# Mutating a nanobody against a Paenibacillus phosphopantetheine-binding protein

A methionine lies among leucines and valines, bordered by acidic side chains, in a mostly helical site on the target, a phosphopantetheine-binding protein from Paenibacillus. The binder is a 126-residue nanobody.

Target sequence, possibly a single domain: MGNVEQIVLNSYRKVLEDSGRDTNVSLDVVIGRNTGLDSLGLVNLMVEIEEALDITLESVLIEIRQSIMLFELVPLVERALKESMS

Starting nanobody: QVQLVESGGGLVQAGDSLRLSCAASGRTRRGAFMGWFRQALGKEREFVAVIDRIFGNTYYTDSVKGRFTISRDNAKNTVYLQMNSLKPEDTAVYYCARARPGPFKNPYDPSEYAYWGQGTQVTVSS

Modelled complex:
């Protein structure tokens, strides 16, 4: 499991924990209200990922908003992380 | 850490407009939300308007919907509150606030905001 994959999963668990939901989850979930990733949940997830990696996700936010499954975020976050390196 | 500086308050007549600005300095990526609360004399601080840092979703208290517009300029780390059709009941000290780090549950709750400006007075005469 790649470092970004672990960070996205850990960030998701933090969002769930703070909203009082079960944290026994994987990235194989649909982004939506039923999985804790409604509008506010997704905002919180982005903030957690940005804090964990000390990066901005601004360049990939449109594609993130179009994603259906949570695992789709991994390559997008990887691209944003690569862009932050010079 | 984060410093917030409000400007744009003043004394105006009912029906007038004002534009408040809040410039943030320091590390400003923390927290999901930034925006405005207000406190009238003898009352508790109340939610006015907030905007999320990520997608730009906006939230307003009911009494200001249609009259106030929150916006942001990420390049200047600045949040604005355009206040139109001002009423005497809008008289208050307006505070800029930024959410605490970590997941955010309730944009309406002042306890979720860790950083506050010193406030700017808005007074609306009838």
């Amino acid at each position: 499991m790649g470092n970004v994959e672990q960070i996205v999963l850990n960030s998701y668990r933090k969002v769930l924990e703070d909203s009082g939901r079960d944290t026994n989850v994987s990235l194989d979930v649909v982004i939506g209200r039923n999985t804790g990733l409604d509008s506010l949940g997704l905002v919180n997830l982005m903030v957690e990922i940005e804090e964990a990696l000390d990066i901005t996700l601004e360049s990939v936010l449109i594609e993130i908003r179009q994603s259906i499954m949570l695992f789709e975020l991994v390559p997008l976050v990887e691209r944003a992380l690569k862009e932050s390196m010079s | 850490q984060v410093q917030l500086v409000e400007s744009g308050g003043g004394l105006v007549q009912a029906g007038d407009s004002l534009r408040l600005s809040c410039a943030a300095s320091g590390r400003t990526r923390r927290g999901a939300f930034m925006g405005w609360f207000r406190q009238a004399l003898g009352k508790e601080r109340e939610f006015v308007a907030v905007i999320d840092r990520i997608f730009g979703n906006t939230y307003y208290t009911d009494s200001v919907k249609g009259r106030f517009t929150i916006s942001r300029d990420n390049a200047k780390n600045t949040v604005y509150l355009q206040m139109n059709s001002l009423k005497p009941e809008d008289t208050a000290v307006y505070y800029c606030a930024r959410a605490r780090p970590g997941p955010f549950k309730n944009p309406y709750d002042p306890s979720e905001y860790a950083y506050w400006g010193q406030g700017t007075q808005v007074t609306v005469s009838s």

Numbering is sequential along each chain and follows no antibody scheme. All structures are predicted, and each outcome comes from comparing computed interfaces, not from measurement.

Initially, Ile54 and Phe55 of the binder's CDR2 loop cover target Met46, binder Arg53 pairs with target Glu50, and CDR3 lies across target Asp18, Asn44 and Glu48. Each candidate is made from and compared with the working design, the best so far.

## 1. Asp52→Leu + Arg53→Gln + Phe104→Tyr

These three mutations give a large predicted loss. Beforehand, binder Asp52 rests against target Val43, Arg53 forms a salt bridge with target Glu50, and Phe104 makes a backbone hydrogen bond to target Asn44. The candidate cannot be placed reliably, and no single mutation can be blamed.

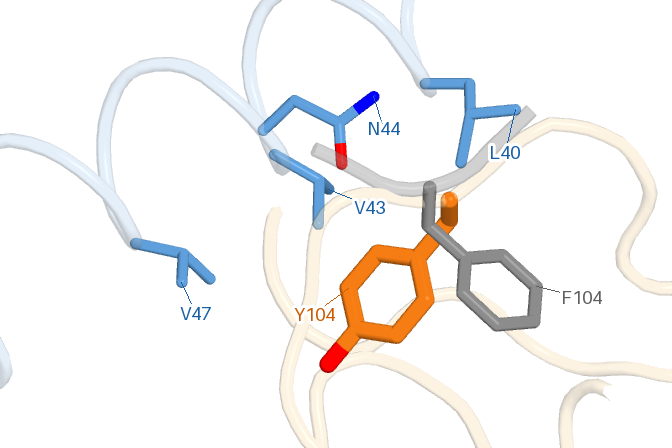
Phe104→Tyr, with the old side chain gray, the new one orange and target Leu40, Val43, Asn44 and Val47 blue. Here and below, any dashes link polar atoms that lie close in one sampled model; the discussion ignores those that don't recur across predictions.

## 2. Arg29→Val

The verdict on Arg29→Val is greatly reduced predicted binding. This CDR1 arginine has no stable target contact here, yet the valine variant lacks a dependable binding position. The contacts do not explain the loss.

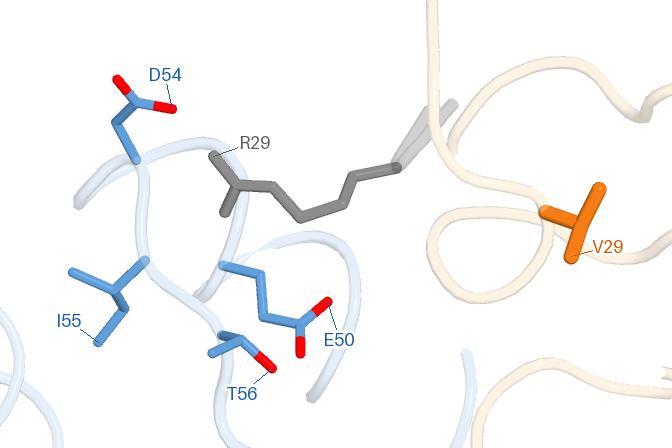
Arg29→Val, laid onto the earlier pose, near target Glu50, Asp54, Ile55 and Thr56.

## 3. Pro103→Ile

With Pro103→Ile in the binder, modelled binding improves. The CDR3 proline touches target Asp18 and Glu48; isoleucine keeps both and adds Val15 and Asn44, suggesting that a longer hydrophobic side chain covers this surface better. Binder Lys105 also trades a hydrogen bond to the backbone of target Asp18 for a salt bridge with that residue. The mutation is carried forward.

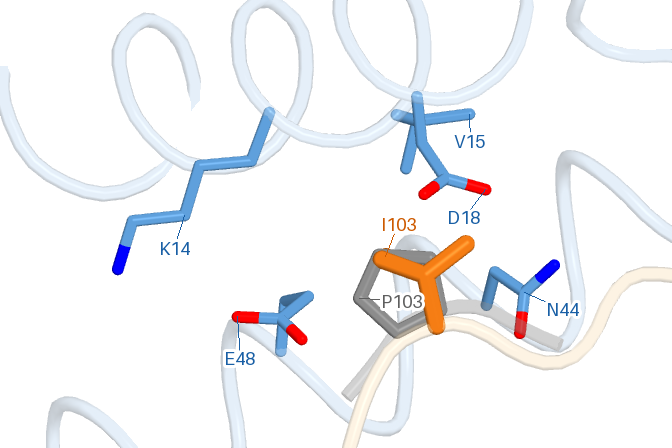
Pro103→Ile among target Lys14, Val15, Asp18, Asn44 and Glu48.

## 4. Gly102→Leu

Compared with the working design, Gly102→Leu produces looser predicted binding. Glycine grazes target Asn44 and Glu48, leucine only Asn44. Binder Pro101 gains contact with target Glu51, but binder Lys105 loses its salt bridge, so the added bulk may shift CDR3 unfavorably. Glycine stays.

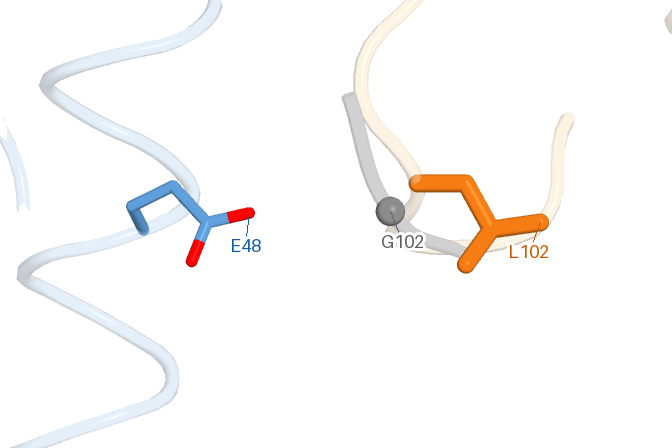
Gly102→Leu beside target Glu48.

## 5. Phe104→Tyr + Pro107→Val + Pro110→Leu

Together these CDR3 mutations give a predicted gain. Position 104 keeps its backbone bond to target Asn44, 107 still skims target Leu40, and 110 makes no lasting contact. Elsewhere, binder Phe33 reaches target Val43 and binder Ile103 reaches target Lys14, while binder Ile54 and Asn57 lose target Val47 and Ser39, respectively. The loop may settle differently, though this comparison cannot apportion credit. All three are kept.

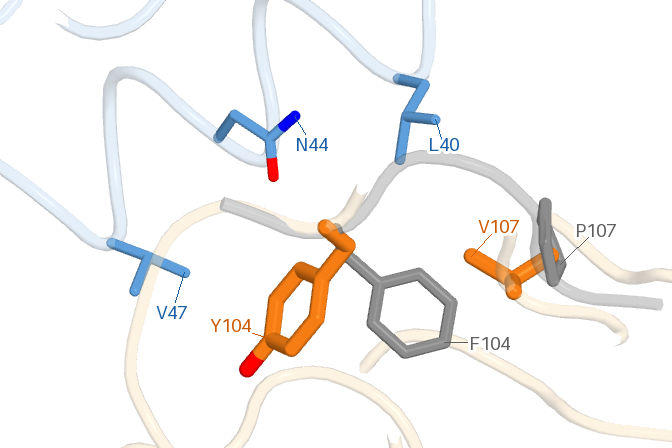
Phe104→Tyr and Pro107→Val near target Leu40, Asn44 and Val47.

## 6. Ala32→Arg + Lys105→Arg

The computed verdict on this pair is sharply reduced binding. Binder Ala32 sits lightly against target Val43 and Val47, and binder Lys105 pairs with target Asp18. With two arginines, no reliable arrangement emerges. A long, charged side chain may fit poorly beside the valines, but neither mutation is tested alone.

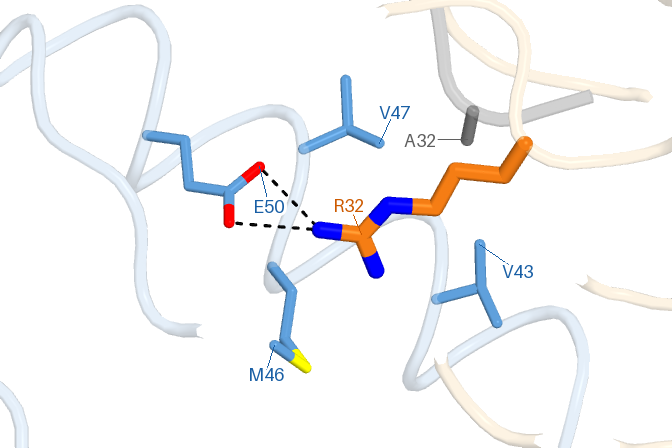
Ala32→Arg near target Val43, Met46, Val47 and Glu50.

## 7. Lys105→His

With Lys105→His, predicted binding holds about steady. Histidine still lies against target Asp18 and replaces the salt bridge with a hydrogen bond, suggesting that a polar partner can serve without a full charge. The working design retains lysine.

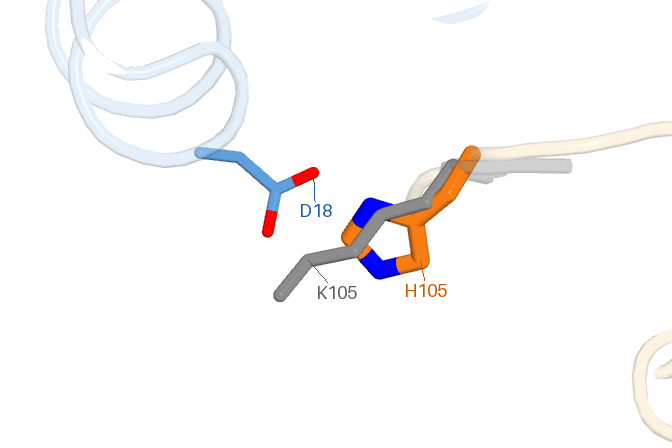
Lys105→His beside target Asp18.

## 8. Arg30→His + Gly102→Lys

Against the working design, this pair produces much looser modelled binding. Binder position 30 loses its contact with target Glu51 and its salt bridge to target Asp54, which binder Arg29 takes over. The new Lys102 bridges to target Asp18 and Glu48, but binder Ile103 leaves target Lys14, Val15 and Asp18 and meets Leu40. The added charge pairs apparently fail to compensate for displaced packing.

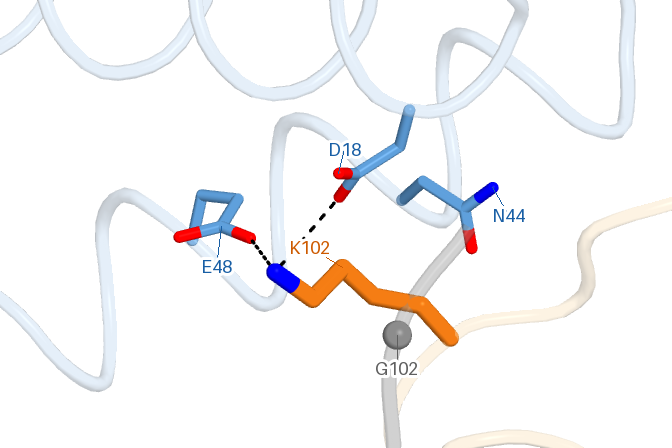
Gly102→Lys, with the old binder laid onto the new pose, near target Asp18, Asn44 and Glu48.

## 9. Arg30→Ser + Gly56→Ser

The two serine mutations register a predicted gain. Binder Arg30 gives up target Glu51 and Asp54, and neither serine touches the target consistently, so the contacts leave the gain unexplained. That arginine evidently is dispensable, which points toward Lys102 as the likelier problem in candidate 8. Both serines join the working design.

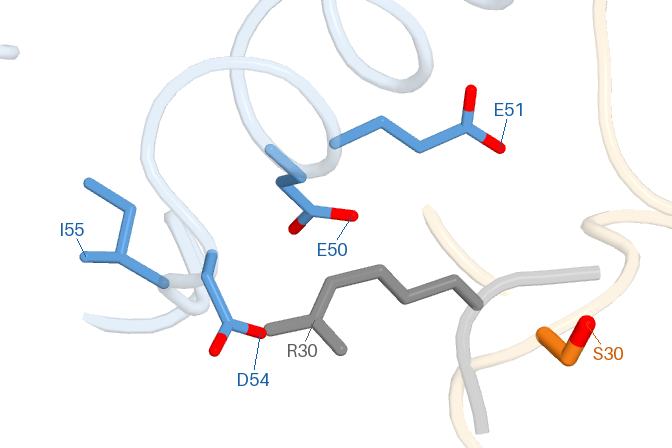
Arg30→Ser near target Glu50, Glu51, Asp54 and Ile55.

## 10. Tyr104→Val

The verdict on Tyr104→Val is essentially unchanged predicted binding. The backbone hydrogen bond to target Asn44 survives, as it needs no aromatic ring, and binder Asp52 gains contact with target Val43. Tyrosine stays.

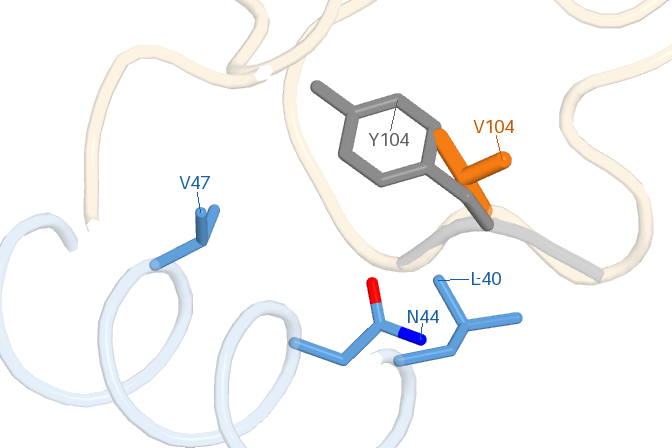
Tyr104→Val near target Leu40, Asn44 and Val47.

## 11. Phe33→Leu + Arg53→Tyr

With these two mutations, computed binding worsens greatly. Binder Phe33 covers target Leu40 and Val43, whereas leucine holds neither. Tyrosine at 53 touches target Leu61 but reduces the salt bridge with target Glu50 to a hydrogen bond. Binder Phe55, Ile103 and Lys105 each lose a contact too, despite gains elsewhere. Lost aromatic packing, lost charge pairing or both could be responsible.

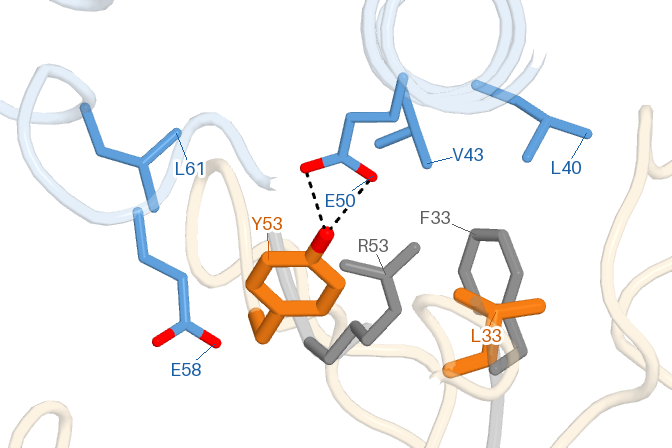
Phe33→Leu and Arg53→Tyr near target Leu40, Val43, Glu50, Glu58 and Leu61.

## 12. Phe55→Asp + Ile103→His + Tyr104→His

Relative to the working design, this trio produces far looser predicted binding. Binder Phe55 spans target Leu42, Val43, Met46, Leu61 and Arg65, while binder Ile103 and Tyr104 engage the region around target Asn44. The candidate has no trustworthy placement. Burying aspartate in a hydrophobic patch is a plausible cause, although the histidines may contribute.

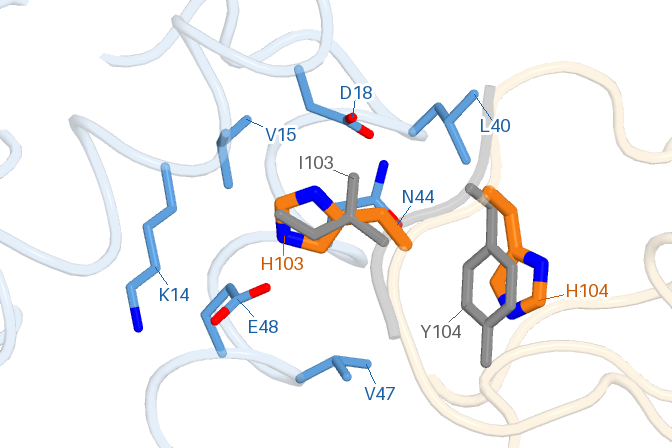
Ile103→His and Tyr104→His near target Val15, Asp18, Leu40, Asn44 and Glu48.

## 13. Arg29→Ser + Ile54→Gln

This pair yields a large computed loss. Binder Arg29 now forms a salt bridge with target Asp54 in the working design, and serine removes it. Glutamine at binder position 54 keeps target Met46 and Leu61 but loses Val43, and its amide probably suits this nonpolar surface poorly. The two effects are not separated.

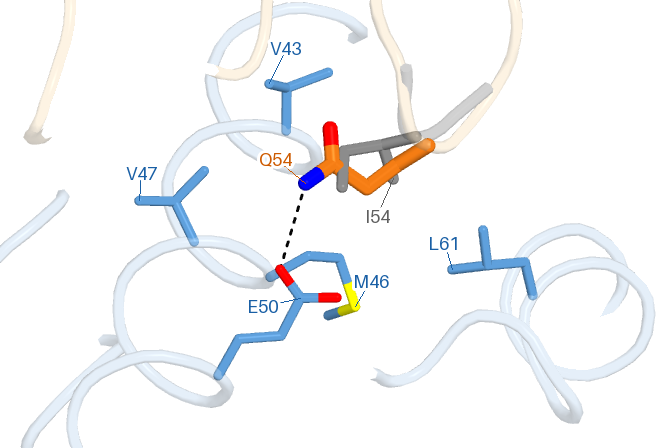
Ile54→Gln near target Val43, Met46, Val47, Glu50 and Leu61.

## 14. Tyr104→Asp + Lys105→Gln

The verdict on these mutations is much weaker predicted binding. The backbone bond to target Asn44 persists, and glutamine bonds to the backbone of target Asp18, the residue lysine rested against. With contacts so similar, charge offers a possible explanation: CDR3 becomes more negative near target Asp18 and Glu48.

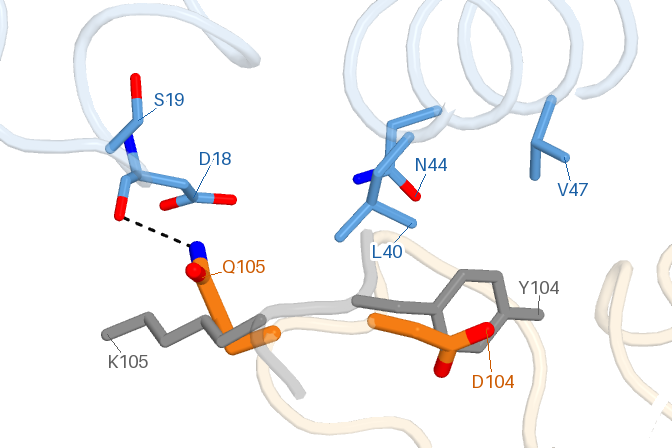
Tyr104→Asp and Lys105→Gln near target Asp18, Ser19, Leu40, Asn44 and Val47.

## 15. Ile103→Leu

With Ile103→Leu, modelled binding stays roughly level. Leucine keeps target Lys14, Val15, Asp18 and Asn44, losing only Glu48. Hydrophobic reach seems to matter more than branching. Isoleucine remains.

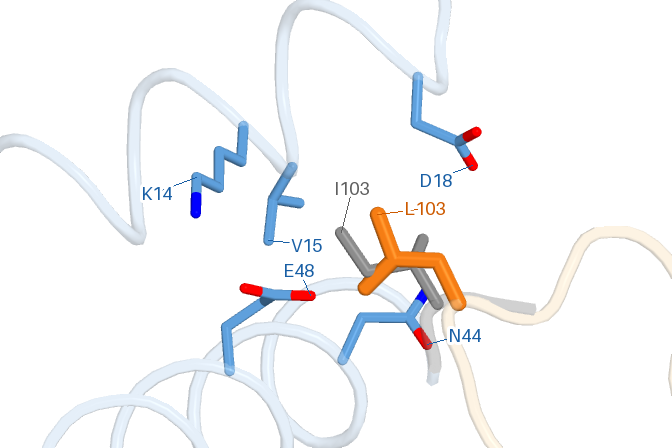
Ile103→Leu among target Lys14, Val15, Asp18, Asn44 and Glu48.

## 16. Arg29→Asp

Compared with the working design, Arg29→Asp produces looser predicted binding. The salt bridge to target Asp54 disappears, and like charges may repel. That is probably only part of the explanation, since valine also fares badly in candidate 2, before this bridge exists.

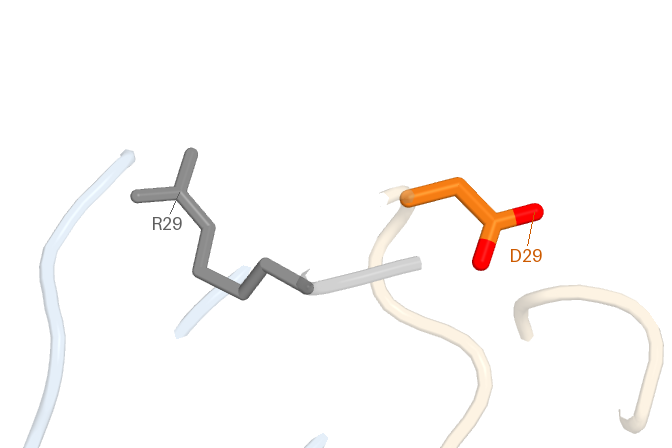
Arg29→Asp, with the old binder laid onto the new pose and no target residue close enough to draw.

## 17. Tyr104→Phe

Reverting Tyr104→Phe gives a predicted loss. The backbone bond to target Asn44 remains, and the binder even adds contacts with target Val43, Val47 and Glu58, so contacts do not account for it. The result supports a role for tyrosine in candidate 5, but a required hydroxyl cannot be the reason, because valine does about as well.

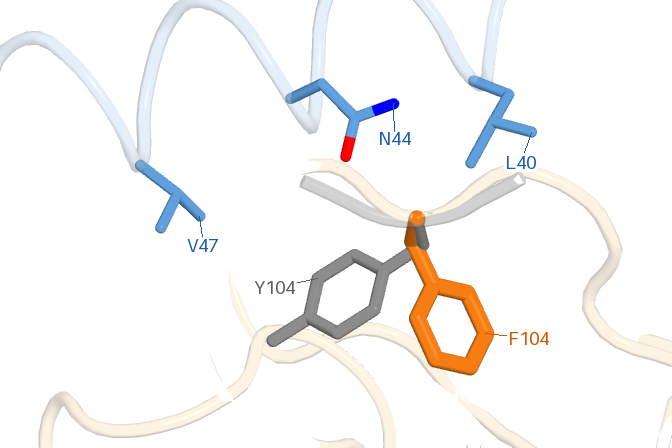
Tyr104→Phe near target Leu40, Asn44 and Val47.

## 18. Ile54→Leu + Ile103→Val

The computed verdict on this pair is reduced binding. Binder Leu54 keeps target Val43, Met46 and Leu61, while the shorter Val103 loses target Lys14 and Val15. Lost reach fits the proline and leucine results at 103, though an effect at 54 cannot be excluded. Neither mutation is kept.

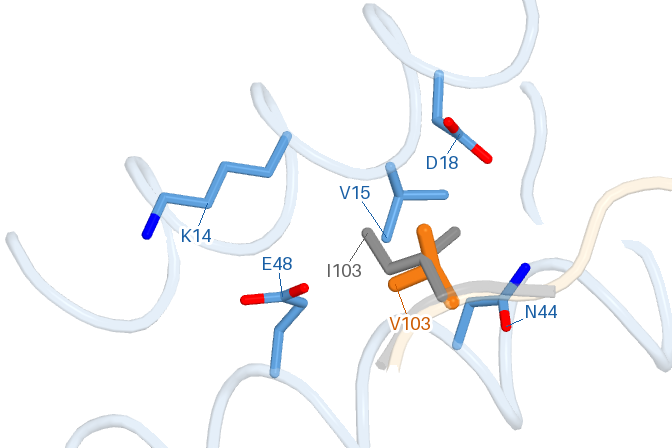
Ile103→Val among target Lys14, Val15, Asp18, Asn44 and Glu48.

## What the predictions favor

The best design is candidate 9, carrying Arg30→Ser + Gly56→Ser + Pro103→Ile + Phe104→Tyr + Pro107→Val + Pro110→Leu. Its interface is confidently modelled, and its predicted binding is far better than that of the starting nanobody.

Final sequence: QVQLVESGGGLVQAGDSLRLSCAASGRTRSGAFMGWFRQALGKEREFVAVIDRIFSNTYYTDSVKGRFTISRDNAKNTVYLQMNSLKPEDTAVYYCARARPGIYKNVYDLSEYAYWGQGTQVTVSS

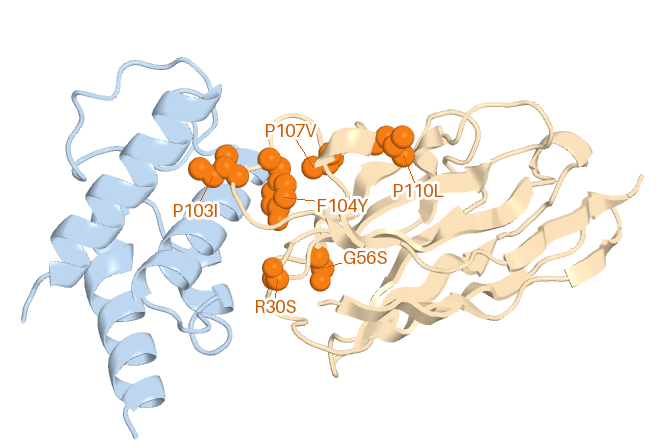
The final complex, with the target pale blue, the binder pale orange and side chains that differ from the start as orange spheres.

The predictions favor two areas of hydrophobic packing. Binder Phe33, Ile54 and Phe55 supply aromatic and aliphatic cover for the target patch around Leu40, Val43, Met46 and Leu61, while isoleucine or leucine at binder position 103 reaches target Lys14 and Val15.

Around these, they favor partners for the target's acids: binder Arg29 for target Asp54, binder Arg53 for target Glu50, and lysine or histidine at 105 for target Asp18. Binder position 104 holds target Asn44 through a backbone bond, with tyrosine or valine preferred to phenylalanine.

They disfavor bulk at binder position 102 and replacing Arg29. On evidence from combined mutations only, they also disfavor arginine at 32, a smaller residue at 33, polar side chains at 54 or 55, and a more negative CDR3.